# An antibody Fv against ribosomal protein uL29

The target is large ribosomal subunit protein uL29 from Kosmotoga olearia.

Target sequence: MKATELQKFTDEELKQMLDDLKRKLMDLRFQLEMNKLTNTSQIKFVKRDIARIKTILRGRELGVRR

Starting Fv, numbered sequentially along each chain: VH: QVQLVQSGAEVKKPGASVKVSCKASGYTFTRHRMHWVRQAPGQGLEWMGRIVPDDGKTKYAPRLQDRVTMTRDTSTSTVYMELSSLRSEDTAVYYCARGSESDIFTIDVWGQGTTVTVSS VL: DVVMTQSPLSLPVTLGQPASISCKSSQSLDILPFLYYLNWFQQRPGQSPRRLIYKVSNRASGVPDRFSGSGSGTDFTLKISRVEAEDVGVYYCMQSMEGPWTFGQGTRLEIK

This is the structural model for those sequences.
């Protein structure tokens, strides 16, 4: 997903998406450990979007504190 | 147990307004968004908008945003939906529907529905 | 607005047989990789809707395991492995990723 598409969501929505992605990542890592993950690039894409959401939320937090 | 109890049926003339109430019980009112969804006779479901009871912020479907207003009263755990400039196509059952606390992208409890009939 | 298109609109099924309902979105729901906010609701005759499935495949509390959801991108499916008499009603998919939230037209499931 492009970072600009994430900006339209509220903090509460982004926090929910972040929790959902973290659970997805845990499931993918378990599947990899059990040698059942056929598309290992999924882990990379999920990690990237987790990082993007964290960056957006951090940026909004700093703006509010100003 | 979680309950959403809506106000009774309404009959209105074109051009009038209607205000439907939805009283919540059995859960922490401010922790769940409240949605309104309507269903015209023999037809499917249309999302109208939602309110966040904690701060009162709303989002409305663009098709209705000029005519719909949602408010809440946290002291009575009640949400209100008002639809103005009524037309015959607004004849429908109106549901309040609670958003899940653990997943704000879904609806987990529905009220019993309020029938609004608009006729001349 | 994202248009959700269900097929079939009418689904007569023999008791005990499987049923499958398709829901297609007018645009991809891939805002997040491999994570879709796609819901299914059941409305029994004369009743309010109730939630069956959220996030494509998660069954709501109290929903029998004969109901399952799947799909990705624009194509989503609700399956009932063995239809029972209590399953009569109208089934709706709903996307909740893009505002406004939108429902499919509904699929009426009937016992033939």
């Amino acid at each position: 997903m492009k970072a600009t598409e994430l900006q339209k969501f509220t903090d509460e929505e982004l926090k929910q998406m972040l929790d959902d992605l973290k659970r997805k990542l845990m499931d993918l890592r378990f599947q990899l450990e059990m040698n059942k993950l056929t598309n290992t690039s999924q882990i990379k894409f999920v990690k990237r979007d987790i990082a993007r959401i964290k960056t957006i939320l951090r940026g909004r937090e700093l703006g509010v504190r100003r | 147990q979680v309950q959403l109890v809506q106000s009774g049926a309404e009959v209105k003339k074109p051009g009038a307004s209607v205000k439907v109430s939805c009283k919540a019980s059995g859960y922490t009112f401010t922790r769940h968004r409240m949605h309104w969804v309507r269903q015209a006779p023999g037809q499917g479901l249309e999302w109208m908008g939602r309110i966040v009871p904690d701060d009162g912020k709303t989002k409305y479907a663009p098709r209705l945003q000029d005519r719909v207003t949602m408010t809440r009263d946290t002291s009575t755990s009640t949400v209100y939906m008002e639809l103005s400039s009524l037309r015959s196509e607004d004849t429908a059952v109106y549901y309040c529907a609670r958003g899940s606390e653990s997943d704000i992208f879904t609806i987990d409890v529905w009220g019993q529905g309020t029938t609004v009939t608009v006729s001349s | 607005d994202v248009v959700m298109t269900q097929s079939p609109l009418s689904l007569p099924v023999t008791l005990g047989q499987p049923a499958s309902i398709s829901c297609k979105s007018s645009q991809s729901l891939d805002i997040l990789p491999f994570l879709y906010y796609l819901n299914w609701f059941q409305q029994r005759p004369g009743q309010s809707p109730r939630r069956l499935i959220y996030k494509v495949s998660n069954r709501a509390s109290g929903v029998p395991d004969r109901f399952s959801g799947s799909g990705s991108g624009t194509d989503f499916t609700l399956k009932i492995s063995r239809v029972e008499a209590e399953d009569v009603g109208v089934y709706y998919c709903m996307q909740s990723m893009e505002g406004p939230w939108t429902f499919g037209q509904g699929t009426r499931l009937e016992i033939k």

Every structure and binding outcome here comes from computation, and none from measurement.

## The heavy and light loops on the target's helices

Q: What happens on swapping heavy Asp103 to Ser, in CDR-H3?

A: The swap is predicted to be neutral, so the starting design remains the running best. Serine removes a negative charge near target Asp20, but the loop loses backbone hydrogen bonds to target Gln16. These effects may cancel.

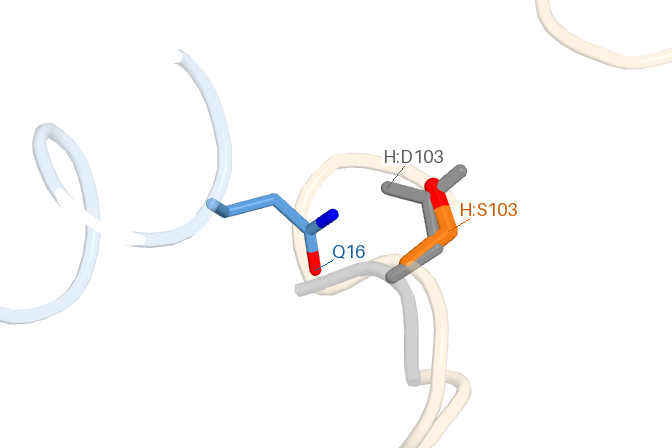
Heavy Asp103 to Ser beside target Gln16, with the old side chain gray, the new one orange and the target blue. In every panel, a dashed line is a polar contact in that particular model; only those that persist from model to model count as bonds in the text.

Q: What about heavy Arg33 to Tyr with light Leu35 to Met, Tyr37 to Pro and Met97 to Leu?

A: Predicted affinity is far lower, and the mutant cannot be placed reliably. Heavy Arg33 can no longer form salt bridges with target Glu12 and Glu13, and proline lacks the hydroxyl that light Tyr37 can offer target Asp20. Either loss could matter, as could altered packing at the other two sites.

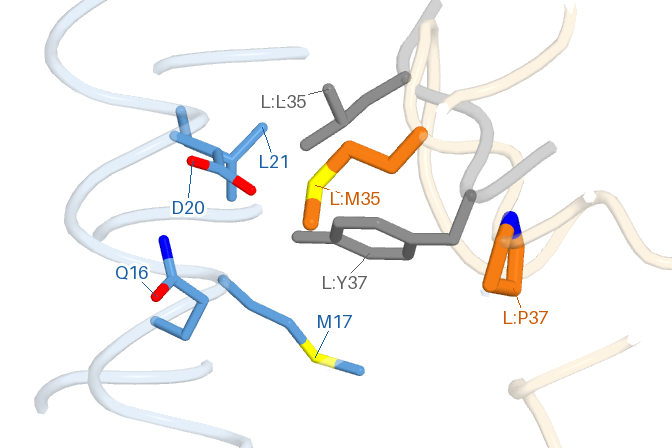
Light Leu35 to Met and Tyr37 to Pro, with target Met17, Asp20 and Leu21.

Q: How do heavy Asp103 to Thr and Ile104 to Lys fare with light Leu32 to Tyr and Phe34 to Leu?

A: This mutant is predicted to bind far worse, with no trustworthy arrangement of the complex. In the running best, light Leu32 nestles against target Met1, Met17 and Leu21. Tyrosine may be too bulky there, though its effect is not isolated.

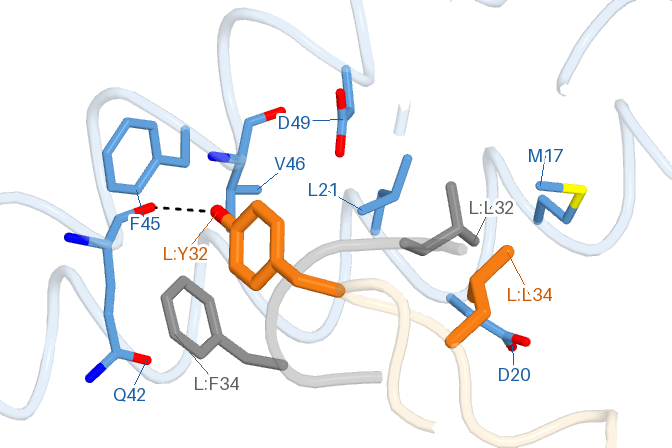
Light Leu32 to Tyr and Phe34 to Leu, with target Met17, Leu21 and Phe45.

Q: Suppose we swap heavy Phe105 to Gln and light Tyr37 to Asn?

A: The pair is predicted to be strongly deleterious, leaving the binding geometry uncertain. Both original rings lie against target Met17, and smaller polar amides probably cover that hydrophobic side chain poorly.

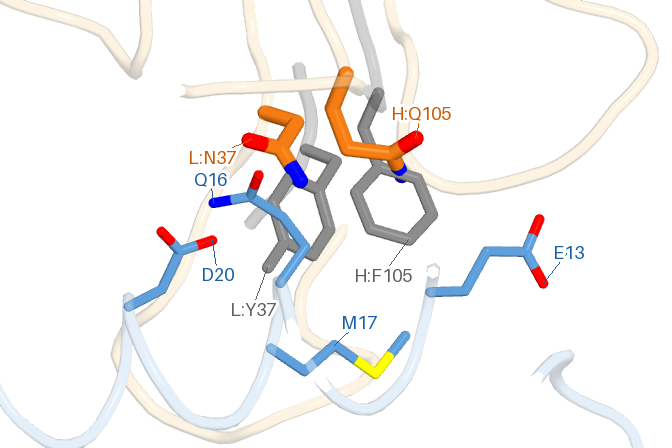
Heavy Phe105 to Gln and light Tyr37 to Asn, with target Glu13, Gln16, Met17 and Asp20.

## Light CDR1

Q: What does light Leu32 to Met do?

A: Predicted affinity hardly moves, and leucine stays. Methionine keeps the contacts with target Met17 and Leu21 while giving up Met1, suggesting that a flexible hydrophobic chain of similar size suffices.

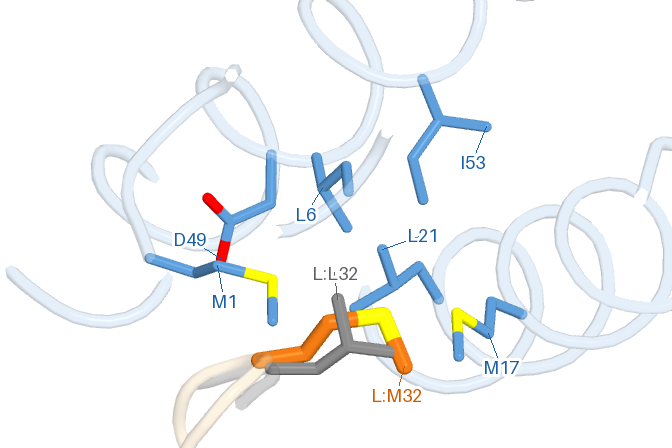
Light Leu32 to Met among target Met1, Met17 and Leu21.

Q: And light Pro33 to Ser with Phe34 to Gly?

A: The mutant is predicted to bind more tightly and becomes the running best. Proline rests against target Phe45, Val46 and Asp49. Serine keeps the Phe45 contact and hydrogen-bonds to Asp49 through both backbone and side chain. Glycine gives up the ring's packing against target Gln42 and Phe45. The backbone NH, which proline lacks, may explain the gain, but the two swaps share the credit.

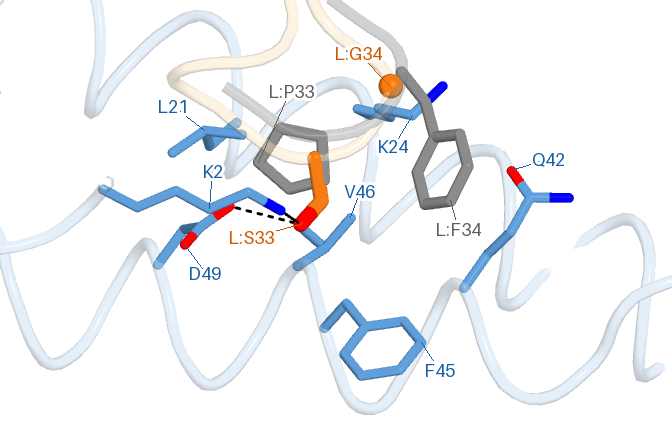
Light Pro33 to Ser and Phe34 to Gly, with target Gln42, Phe45 and Asp49.

## The CDR3 loops and their neighbours

Q: What follows from heavy Ile104 to Ser and Phe105 to Val?

A: The modelled interface deteriorates sharply. Serine loses isoleucine's packing along target Glu12, Glu13 and Gln16, while valine reaches Gln16 but no longer Glu13 or Met17. A new salt bridge from heavy Arg50 to target Glu12 apparently cannot replace that buried surface.

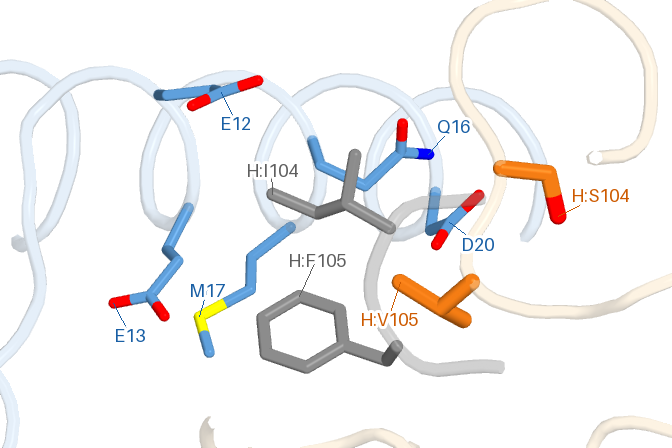
Heavy Ile104 to Ser and Phe105 to Val, with target Glu12, Glu13, Gln16 and Met17.

Q: Where do light Ile31 to Tyr and Glu98 to Trp lead?

A: Predicted binding is about the same, and neither is kept. Tyrosine contacts target Met1 in place of Phe9. Tryptophan covers both but sacrifices a salt bridge to target Lys8, perhaps an even trade.

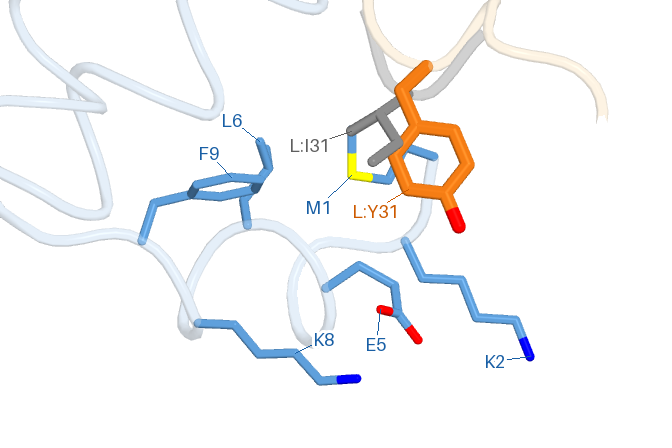
Light Ile31 to Tyr near target Met1 and Phe9.

Q: What of heavy Asp103 to Leu with Ile104 to Lys?

A: Together they are predicted to be neutral, so the running best stands. Leucine only grazes target Gln16. Lysine still lies along target Glu12 and Glu13 and adds a salt bridge to Glu12, so its long hydrocarbon stem seems to substitute for isoleucine.

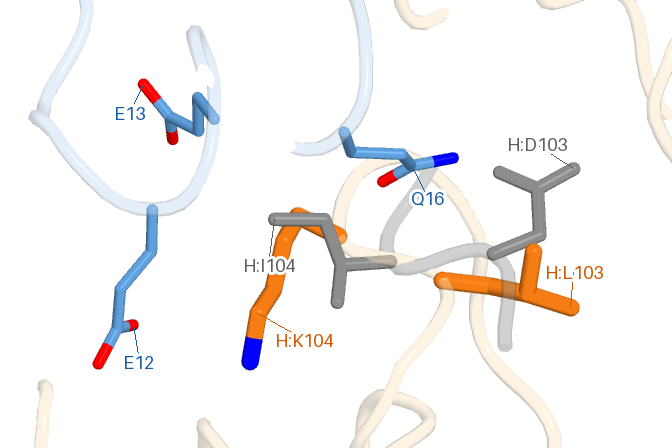
Heavy Asp103 to Leu and Ile104 to Lys, with target Glu12, Glu13 and Gln16.

Q: What if heavy Ser102 to Glu and Asp103 to Ser join light Asp30 to Glu and Met97 to Ile?

A: Predicted affinity is slightly higher, and all four enter the running best. Heavy Glu102 retains the backbone hydrogen bond to target Gln16, and heavy Ser103 removes the charge near target Asp20. The light swaps make little contact themselves, but light Ile31 and Leu35 now reach target Met17. Since Ser103 alone was neutral earlier, charge relief may not be the whole explanation.

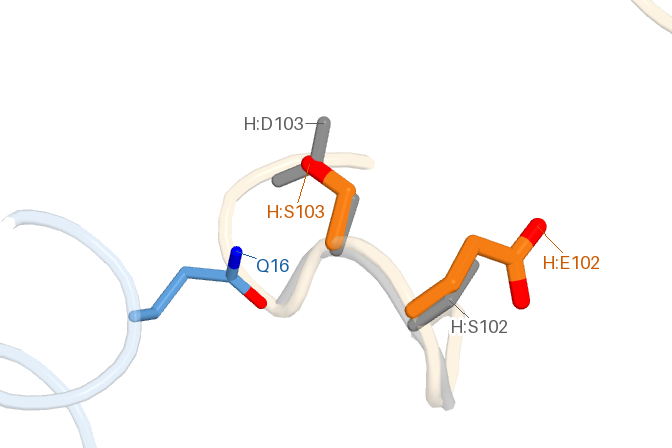
Heavy Ser102 to Glu and Asp103 to Ser beside target Gln16.

Q: How does the design take heavy Lys59 to Glu and Phe105 to Leu?

A: It is predicted to bind much more weakly. Leucine holds on to target Glu13 but loses Gln16 and Met17. Heavy Lys59 only brushes target Lys8 to begin with, so the missing ring is the likelier cause, although the charge reversal could contribute.

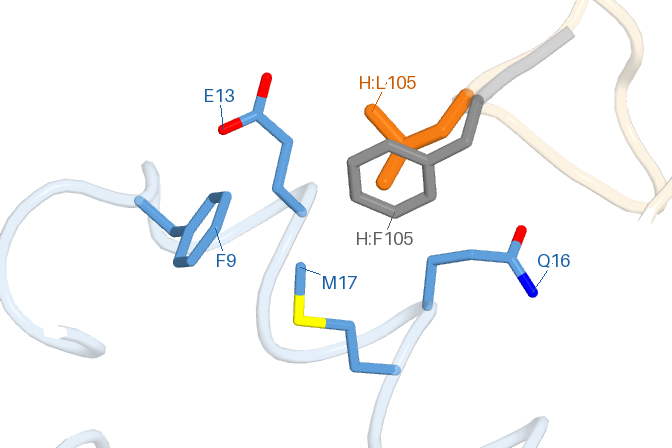
Heavy Phe105 to Leu, with target Glu13, Gln16 and Met17.

Q: What comes of heavy Asp108 to Glu?

A: Predicted affinity is essentially unchanged, and aspartate stays. The charge is conserved, and neither residue makes lasting contact with the target.

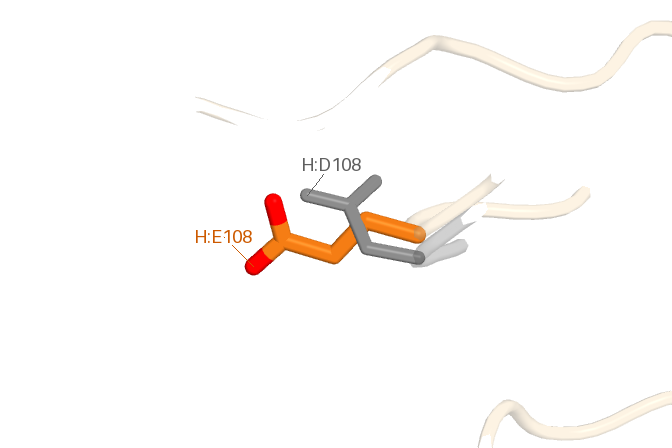
Heavy Asp108 to Glu, with no target residue near enough to draw.

## Light CDR1 between target Asp49 and Met1

Q: What is the effect of light Ser33 to Gly?

A: It is predicted to be neutral and is not adopted. Glycine loses serine's packing and side-chain hydrogen bond, but its backbone still bonds to target Asp49 and now also to Lys24. The backbone may matter most here.

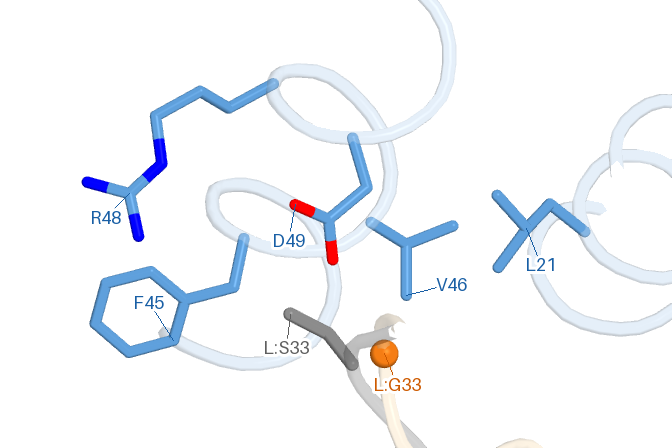
Light Ser33 to Gly, with target Phe45, Val46 and Asp49.

Q: How about heavy Ser103 to Asn with light Glu30 to Gly, Ser33 to Ala and Ile97 to Met?

A: Predicted binding stays level, leaving the running best in place. Alanine preserves the packing on target Phe45 and Val46 and the backbone bond to Asp49, while glycine and methionine make only glancing contacts. Asparagine adds a hydrogen bond to target Asp20, possibly offset by heavy Arg33 losing its bonds to target Thr10 and Glu12.

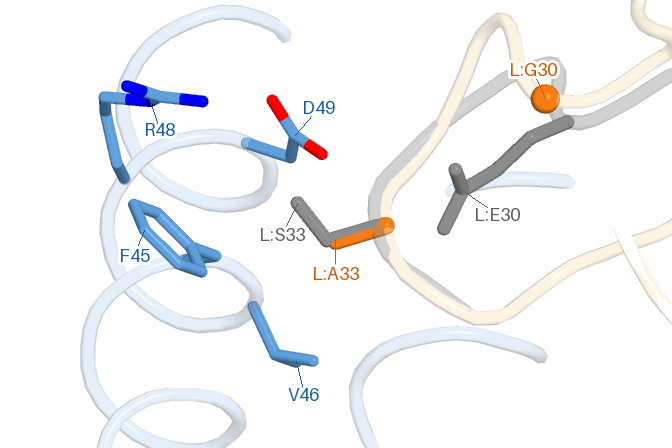
Light Ser33 to Ala and Glu30 to Gly, with target Phe45, Val46 and Asp49.

Q: What happens with light Ile31 to Lys?

A: The modelled interface improves slightly, making this the running best. Isoleucine touches target Met1, Phe9 and Met17, whereas lysine settles against Met1 and forms a backbone-to-backbone hydrogen bond with it. No salt bridge appears, so the gain may reflect loop placement more than charge.

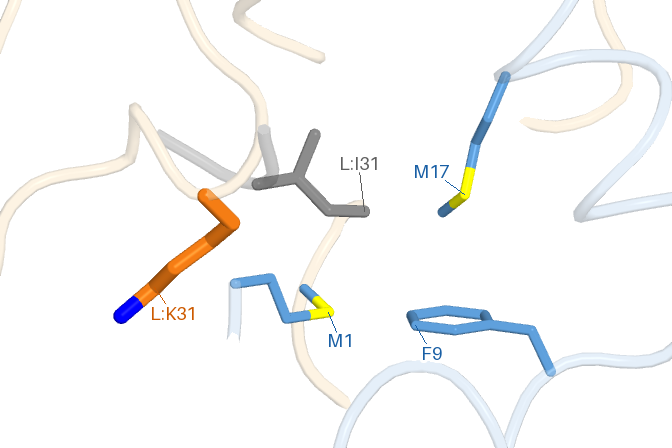
Light Ile31 to Lys, with target Met1, Phe9 and Met17.

## The whole interface

That mutant is the best overall and is predicted to bind far better than the start, in a confidently modelled complex. It carries heavy Glu102 and Ser103 with light Glu30, Lys31, Ser33, Gly34 and Ile97.

Final design: VH: QVQLVQSGAEVKKPGASVKVSCKASGYTFTRHRMHWVRQAPGQGLEWMGRIVPDDGKTKYAPRLQDRVTMTRDTSTSTVYMELSSLRSEDTAVYYCARGSEESIFTIDVWGQGTTVTVSS VL: DVVMTQSPLSLPVTLGQPASISCKSSQSLEKLSGLYYLNWFQQRPGQSPRRLIYKVSNRASGVPDRFSGSGSGTDFTLKISRVEAEDVGVYYCMQSIEGPWTFGQGTRLEIK

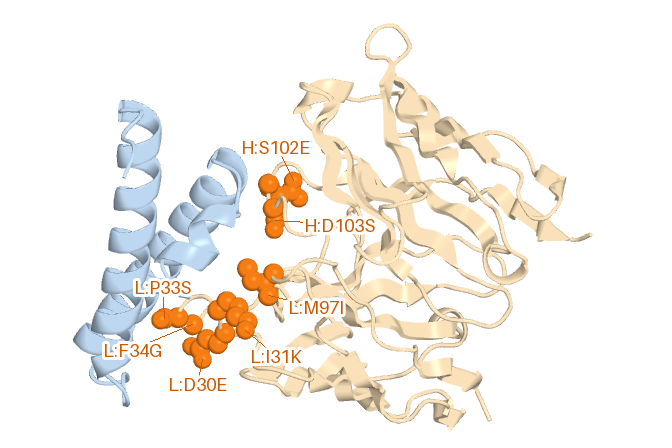
The final complex, with the target pale blue, the binder pale orange and changed side chains as orange spheres.

The predictions favor hydrophobic cover around target Met17 and Leu21: an aromatic ring at heavy 105, leucine or methionine at light 32, and light Leu35 and Tyr37 alongside. Heavy 104 suits a side chain that can lie along target Glu12 and Glu13, such as isoleucine or lysine. Around this core, the best design pairs heavy Arg33 with target Glu13, and light Tyr37 and Lys55 with target Asp20.

They also favor backbone hydrogen bonds from light CDR1: Lys31 to target Met1, and a small non-proline residue at 33, next to Gly34, to target Asp49. Heavy 103 is comparatively permissive. Avoid replacing the rings of heavy Phe105 or light Tyr37 with smaller side chains: every mutant that does so is predicted to bind far worse, although each also carries other swaps.